# Fitting a minibinder to UPF0225 protein ACH61_02400

The surface this binder covers on UPF0225 protein ACH61_02400 has two parts: a loop rich in aspartate, and a neighboring turn of small residues with a tyrosine on an adjoining strand. The binder is a helical, 66-residue miniprotein.

Target sequence: MHTRAPPRSAGRSRSACHTERMHPADSCPCGSRRHYADCCRPAHLGEEPSPTAERLMRSRFSANVLGSAPYLLASWHPSTRPSRIDLDDDVRWRRLQIVDTVGGGEGDEEGLVEFRASYHSPAGAGLVHERSRFVRETGRWLYLDGEMLGDGS

Starting binder: QMVFSKKQKEQILDLYRQLMAMGPSPYMMPVFFHFVERLQNAKDDKEFDEIHEKMREYVERKKAKQ

The predicted pose of the binder on its target:
Amino acid sequence: MHTRAPPRSAGRSRSACHTERMHPADSCPCGSRRHYADCCRPAHLGEEPSPTAERLMRSRFSANVLGSAPYLLASWHPSTRPSRIDLDDDVRWRRLQIVDTVGGGEGDEEGLVEFRASYHSPAGAGLVHERSRFVRETGRWLYLDGEMLGDGS
Amino acid sequence: QMVFSKKQKEQILDLYRQLMAMGPSPYMMPVFFHFVERLQNAKDDKEFDEIHEKMREYVERKKAKQ
Repeated sequence: MHTRAPPRSAGRSRSACHTERMHPADSCPCGSRRHYADCCRPAHLGEEPSPTAERLMRSRFSANVLGSAPYLLASWHPSTRPSRIDLDDDVRWRRLQIVDTVGGGEGDEEGLVEFRASYHSPAGAGLVHERSRFVRETGRWLYLDGEMLGDGS
Repeated sequence: QMVFSKKQKEQILDLYRQLMAMGPSPYMMPVFFHFVERLQNAKDDKEFDEIHEKMREYVERKKAKQ
């Protein structure tokens, strides 16, 4: 999933992170209807690991909305992690829908999360439909990779 | 839907190669593939060229930010 970064005009190095423009009481960007402070923020701050693959997926969507490349890299499995992430500031993510999960629970070692993410871009209003793989290592869920789901081609 | 000519396929592939040379993850190129979908739905070669130019400009902006 390519992401849209917010403008990088935020305060110098100490405030370049995603939380500069997000109030803890704001609704979480992941669409859970919970406040950011009680949903994705603990994961973004490194205070609590995501307990399930779905929760990690939601935290990664929120990180894409907020432009936090460091969080996306930190939650990516080392075997597939890119050396850097250039977030696409031409993409404005709108909504995440979790379509299905296979495994990925608190007692599992692997999980699949199928989702649809809507966005706006110079190409128009668009949709990413992807099935992402997650693995749990050393008590942490990590994103492994994803498969774009199209019209079946 | 439009069936791409050989020239049109090369135009798309050229932009793909430029984008991939910048190091993006292949799983995370939704805007590029959205442009391809728009090209497939172009009504004629003129509309193809218009969409392709927007696509080229998008890729140029990404190159400028490297």

Initially, the binder's second helix lays Pro30, Val31, His34, Phe35 and Arg38 along the target between Tyr119 and Ala125. Its third helix presents Tyr58, Arg61, Lys62 and Lys65 to the acidic loop.

All structures and changes in binding here are computed predictions, not measurements. Each round mutates the reference, meaning the best binder so far.

## Round 1: F35T, R61Q and K65Q

Problem: Should F35T, R61Q and K65Q together raise or lower binding relative to the starting design?

Solution: Lower it sharply, most likely. In the reference, Phe35 rests against target Pro122 and Ala123, while Arg61 and Lys65 form salt bridges with target Asp90 and Asp89, respectively. The variant has no reliable placement. Lost packing and lost charge could both contribute.

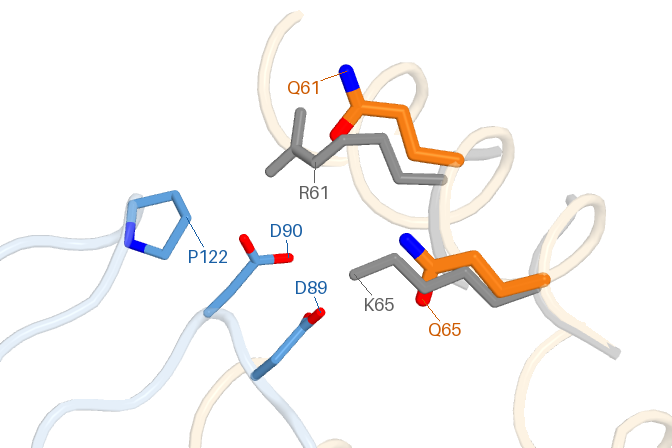
R61Q and K65Q overlaid on the earlier pose near target Asp89 and Asp90, with old side chains gray, new ones orange and target residues blue. Dashes in these pictures mark polar contacts in a single prediction; only those that persist from model to model count as bonds in the text.

## Round 2: K62N

Problem: Does the K62N variant bind more tightly than the reference?

Solution: No, far less tightly, the prediction says. Binder Lys62 pairs with target Asp88, Asp89 and Asp90. Short, neutral asparagine cannot offset that concentrated negative charge, which may explain why no convincing complex emerges.

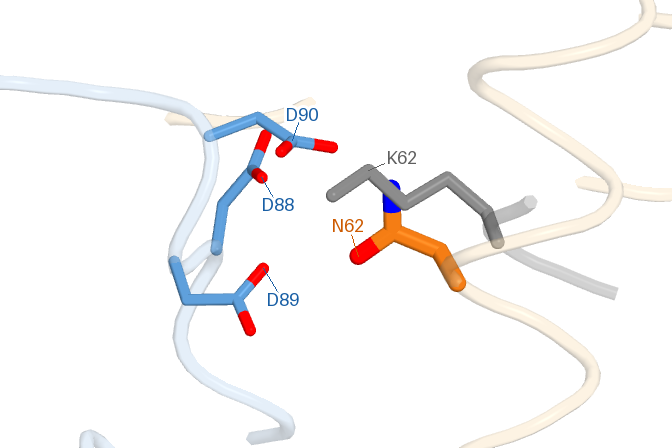
K62N beside target Asp88, Asp89 and Asp90.

## Round 3: M28N, R38F and K65R

Problem: How do M28N, R38F and K65R change binding?

Solution: They severely erode predicted binding. Beforehand, binder Met28 has no consistent partner, Arg38 leans on target Ala123, and Lys65 pairs with target Asp89. Afterward, the binder's position is uncertain, and no single mutation can be blamed.

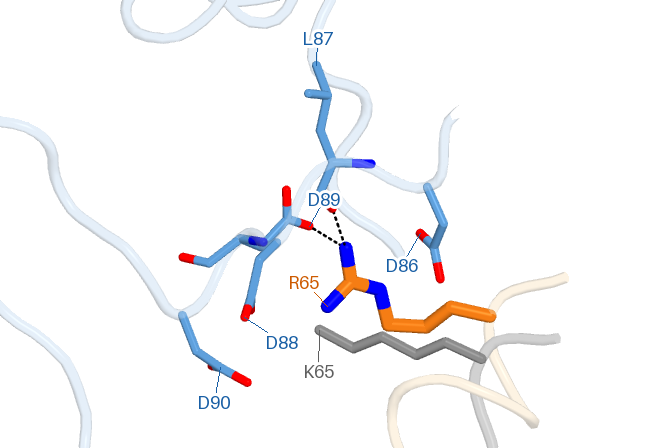
K65R beside the target loop from Asp86 to Asp90.

## Round 4: Y58R

Problem: Does Y58R damage the interface?

Solution: Yes, predicted binding suffers badly. Binder Tyr58 hydrogen bonds to target Asp88 and packs against Asp88, Asp90 and Pro122. Arginine yields no dependable arrangement despite the nearby acids, suggesting that charge cannot replace the ring's fit.

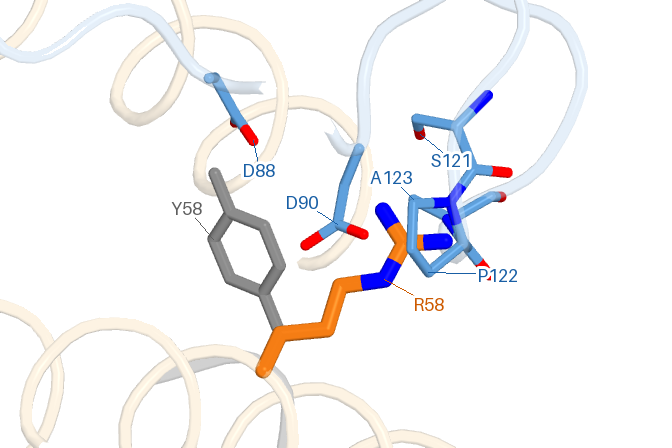
Y58R overlaid on the earlier pose near target Asp88, Asp90 and Pro122.

## Round 5: Y27D

Problem: Is Y27D a gain or a loss for binding?

Solution: Seemingly a loss, as modelled. Binder Tyr27 has no persistent contact at this stage, and the variant cannot be placed reliably, so contacts offer no explanation. Repulsion from the target's acidic loop is one possibility.

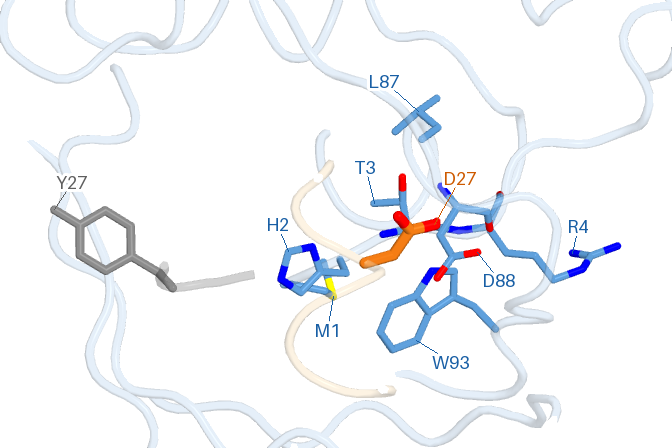
Y27D overlaid on the earlier pose near target Leu87, Asp88 and Trp93.

## Round 6: K62Q

Problem: Does the binder hold the target more tightly with K62Q?

Solution: No; computed binding is much weaker, with no settled pose. Glutamine reaches farther than asparagine but still cannot form lysine's salt bridges to target Asp88, Asp89 and Asp90. Charge looks like the missing ingredient.

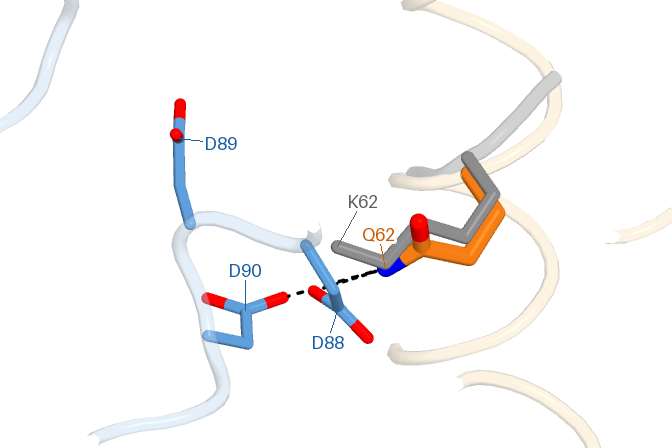
K62Q beside target Asp88, Asp89 and Asp90.

## Round 7: Y58F

Problem: Would Y58F be expected to raise or lower binding?

Solution: Lower it, most likely. Phenylalanine lacks the hydroxyl that bonds to target Asp88, and the complex becomes uncertain. The predicted loss is smaller than with arginine, so both ring and hydroxyl probably contribute.

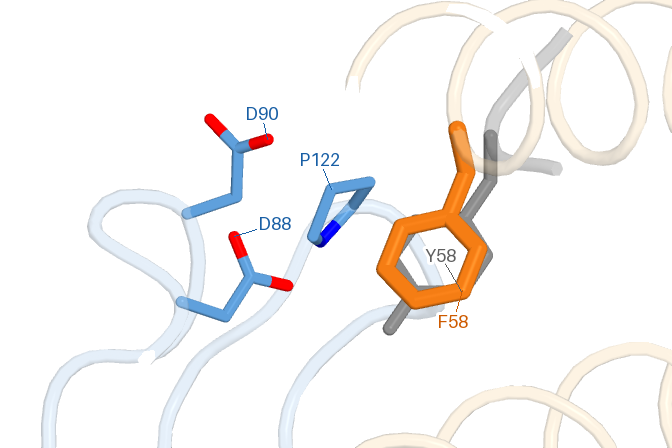
Y58F beside target Asp88, Asp90 and Pro122.

## Round 8: M28I

Problem: Does the M28I variant bind more tightly than the reference?

Solution: No, about as tightly, by prediction. Binder Met28 makes no lasting contact, and isoleucine only grazes target Asp86 and Asp88. Exchanging nonpolar side chains at the rim appears to matter little, and methionine stays.

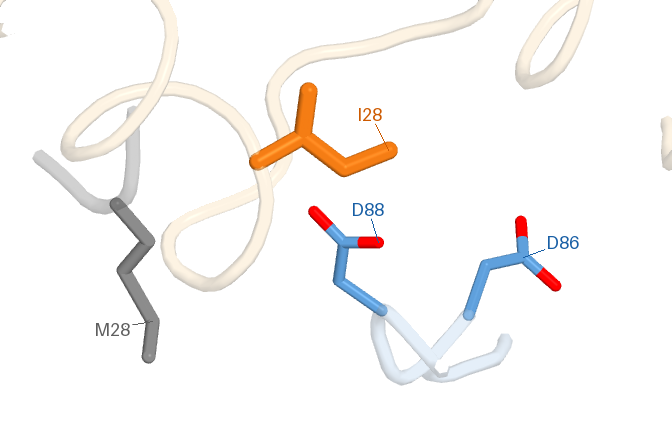
M28I near target Asp86 and Asp88, with the old binder overlaid on the new pose.

## Round 9: K62L

Problem: What does K62L do to binding?

Solution: It erodes predicted binding. Leucine gives up the salt bridges to target Asp88, Asp89 and Asp90, leaving the pose unresolved. It costs less than asparagine or glutamine, a difference the contacts do not explain.

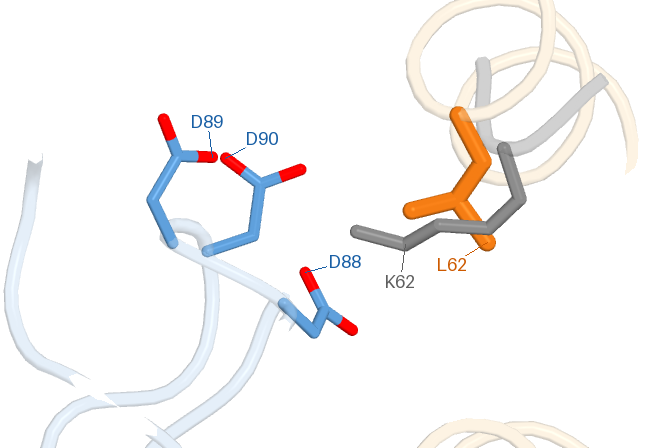
K62L beside target Asp88, Asp89 and Asp90.

## Round 10: Y58K

Problem: Does Y58K harm the interface?

Solution: Yes, binding is expected to suffer greatly. Tyrosine's packing against target Asp88, Asp90 and Pro122 gives way to an ill-defined complex. As with arginine, a flexible positive chain seems a poor substitute for a flat ring.

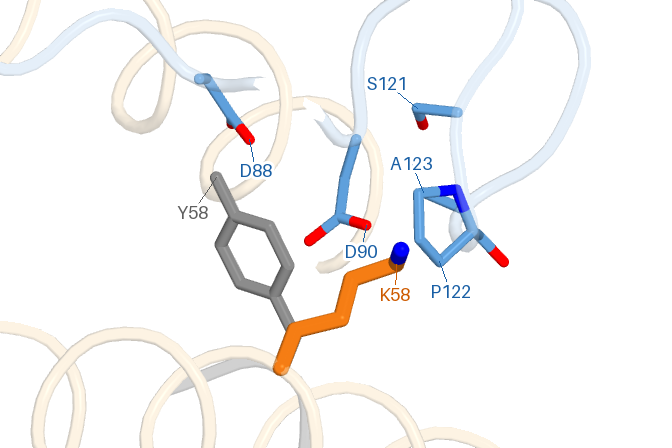
Y58K overlaid on the earlier pose near target Asp88, Asp90 and Pro122.

## Round 11: S25N

Problem: Is S25N a gain or a loss against the reference, still the starting design?

Solution: A predicted gain. Ser25, in the binder loop before the second helix, has no regular partner, whereas asparagine hydrogen bonds to the backbone of target Asp86. Its longer reach probably allows this. Binder Lys62 also gains packing against target Asp90, and S25N joins the reference.

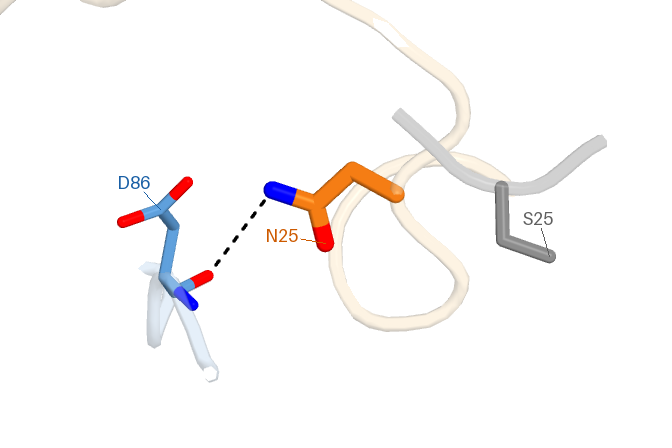
S25N near target Asp86, with the old binder overlaid on the new pose.

## Round 12: M2R

Problem: Does M2R make the new reference bind more tightly?

Solution: No, modelled binding is essentially unchanged. Neither side chain engages the target from this loop at the binder's beginning. Binder Arg38 loses its packing against target Ala123 at no evident cost. M2R is not kept.

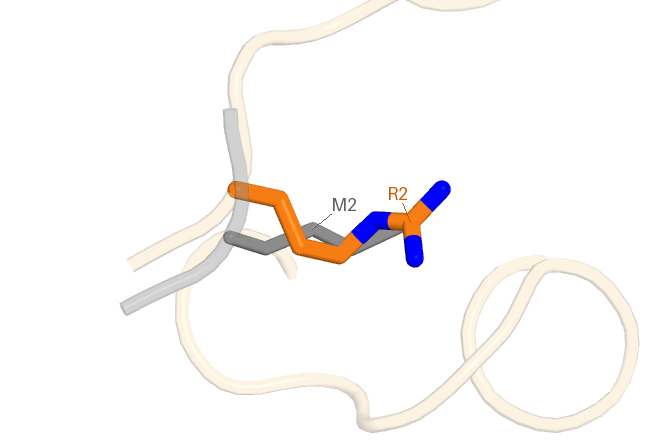
M2R, with no target residue close enough to draw.

## Round 13: Q40A

Problem: Should Q40A raise or lower binding?

Solution: Neither; predicted binding stays about level. Although position 40 lies in the binder's second helix, neither glutamine nor alanine maintains contact with the target. The reference is unchanged.

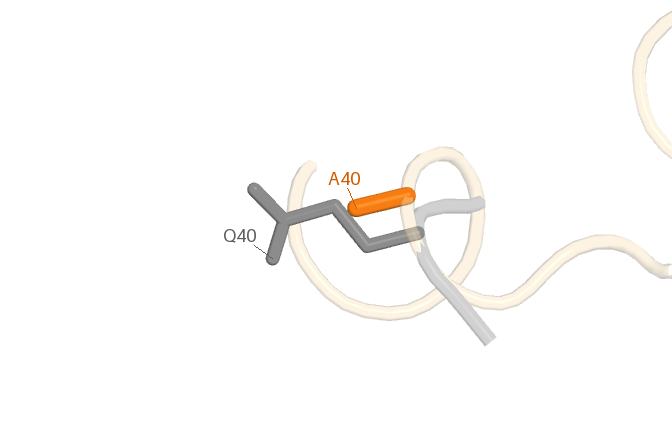
Q40A, with no target residue near enough to show.

## Round 14: V31E, H34R and K62F

Problem: Does the variant with V31E, H34R and K62F bind more tightly than the reference?

Solution: No, far less tightly, as computed. Binder Val31 normally sits against target Ser121, His34 against target Ala123 and Gly124, and Lys62 among the target's aspartates. The variant finds no clear seat. Losing Lys62 is already unfavorable alone, so the effects of the other mutations remain unknown.

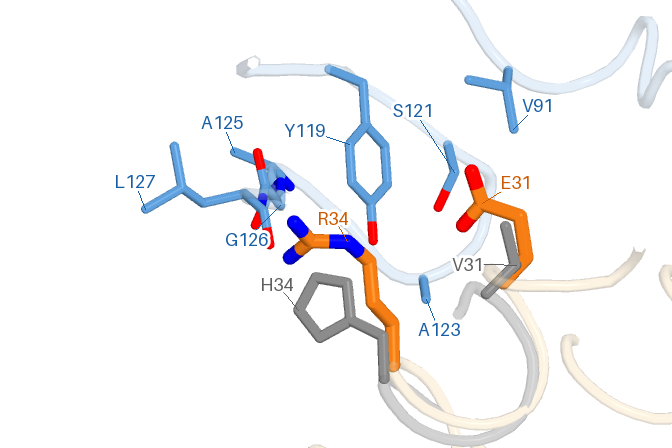
V31E and H34R overlaid on the earlier pose near target Tyr119, Ser121 and Ala123.

## Round 15: P26G, P30L and Q40A

Problem: How do P26G, P30L and Q40A change binding?

Solution: They greatly boost predicted binding. In the reference, Pro30 only brushes target Tyr119, while leucine nestles against target Val91, Trp93 and Tyr119. Binder positions 26 and 40 lack stable contacts before and after.

Elsewhere, binder Tyr27 gains a hydrogen bond to target Asn64 and trades packing against Ile85 for Asp88, and binder His34 gains packing against target Tyr119. Binder Tyr58 stops packing against target Asp88, and binder Lys62 loses its bridge to target Asp89.

Covering the hydrophobic patch with leucine is a plausible cause, though removing prolines could also let the second helix settle differently. Neither P26G nor P30L is tested alone, so the credit belongs to the combination. All three mutations carry forward.

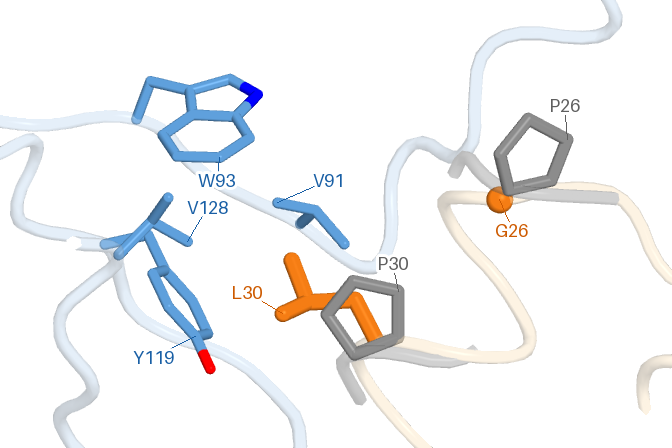
P26G and P30L with target Val91, Trp93, Tyr119 and Val128.

## Round 16: Y27R, M28Y and H34Y

Problem: Do Y27R, M28Y and H34Y damage the interface?

Solution: Yes, predicted binding suffers heavily. In the reference, Tyr27 bonds to target Asn64 and lies against Leu87, Asp88 and Val91. Binder Met28 skims target Asp88, and binder His34 fits the target's turn, hydrogen bonding to Ser121 and the Ala125 backbone.

The variant sits differently. Its Arg27 pairs with target Glu114 and makes a backbone hydrogen bond with Arg131, whose like charge lies close. Its Tyr28 grazes that same arginine, and its Tyr34 meets target Val102, Glu110 and Leu112. These contacts apparently cannot replace the original fit.

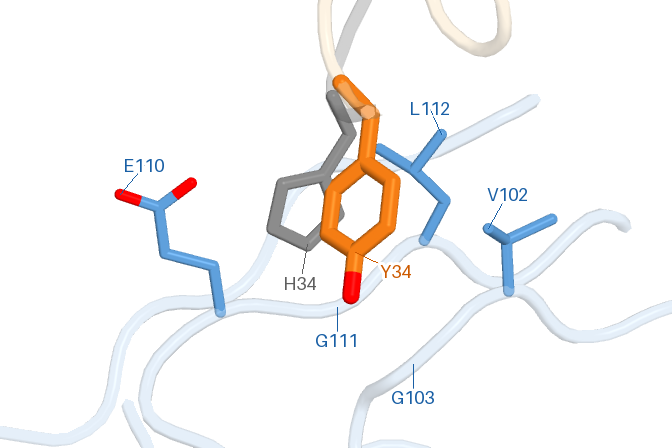
H34Y near target Val102, Glu110 and Leu112, with the old binder overlaid on the new pose.

## Round 17: R38K

Problem: Is R38K a gain or a loss for binding?

Solution: Seemingly a gain, by prediction. Both side chains rest on target Ala123, but the hydrogen bond moves from the backbone of Ala123 to that of Ala125. Lysine's compact tip may suit this turn better than arginine's broad one. R38K enters the reference.

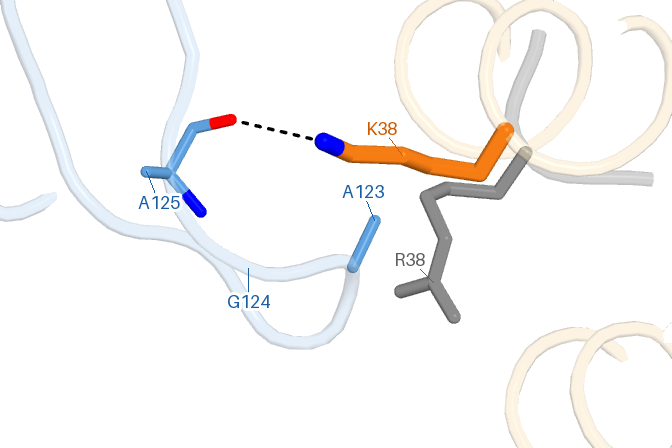
R38K beside target Ala123, Gly124 and Ala125.

## Round 18: L30F

Problem: Does the L30F variant hold the target more tightly than the reference?

Solution: No; computed binding is weaker. Like leucine, phenylalanine touches target Val91, Trp93, Tyr119 and Val128. However, binder Val31 loses its packing against target Ser121, as does binder His34 against target Gly126. The bulkier ring may nudge the helix away from the turn, and leucine stays.

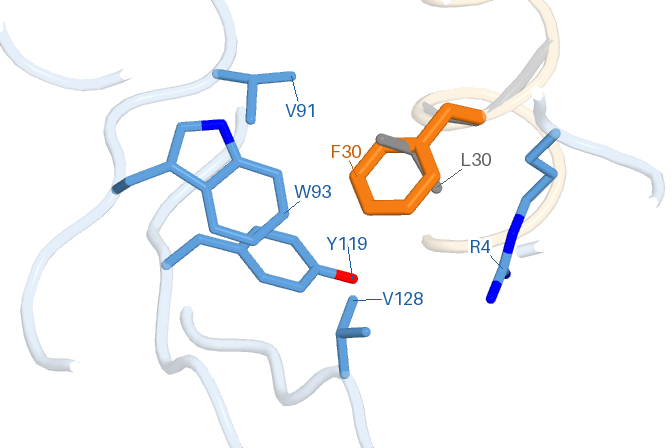
L30F near target Val91, Trp93, Tyr119 and Val128, with the old binder overlaid on the new pose.

## Round 19: Y27E

Problem: Would Y27E be expected to raise or lower binding?

Solution: Lower it steeply, most likely. Binder Tyr27 now bonds to target Asn64 and lies across Asp86, Leu87, Asp88 and Val91. With glutamate, no trustworthy pose remains. As with Y27D, removing the ring and adding negative charge near an acidic loop may both hurt.

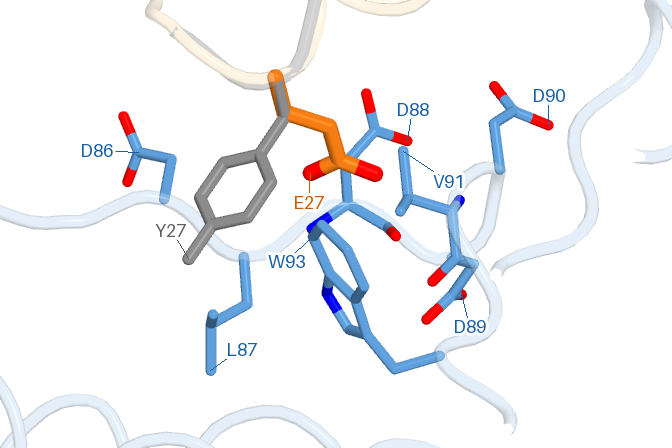
Y27E overlaid on the earlier pose near target Asp86, Leu87, Asp88 and Val91.

## The final design

The best design carries S25N, P26G, P30L, R38K and Q40A. It is predicted to bind far better than the start, with a confidently modelled interface.

Final binder: QMVFSKKQKEQILDLYRQLMAMGPNGYMMLVFFHFVEKLANAKDDKEFDEIHEKMREYVERKKAKQ

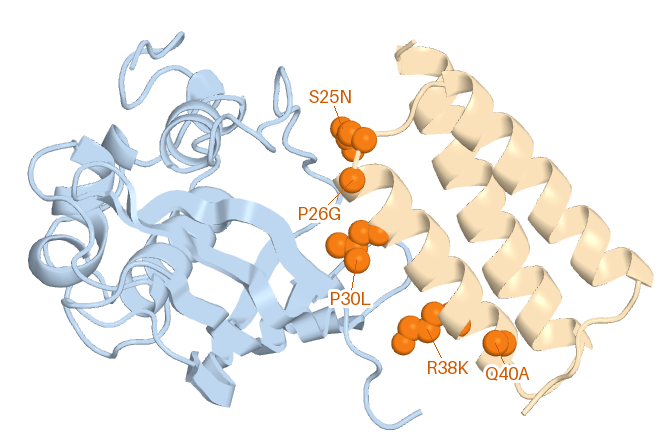
The whole final complex, with the target pale blue, the binder pale orange and side chains that differ from the start as orange spheres.

## What this target wants

Along the target's acidic loop, the predictions favor well-placed positive charge. Binder Lys62 pairs with target Asp88 and Asp90, and binder Arg61 also reaches Asp90. Binder position 58 prefers tyrosine, which ends up against target Asp90 and Pro122. Asparagine at binder position 25 reaches the loop's backbone, while tyrosine at 27 covers the loop and bonds to target Asn64.

Over the hydrophobic patch around target Trp93, the predictions favor a medium-sized nonpolar side chain, leucine, at binder position 30. At the target's turn, binder Val31 and Phe35 supply packing and His34 adds hydrogen bonds, though none is tested alone. Lysine is preferred to arginine at binder position 38.

The predictions argue against neutralizing binder Lys62, replacing Tyr58 with a positive residue or removing its hydroxyl, putting an acid at position 27, and enlarging Leu30 to phenylalanine.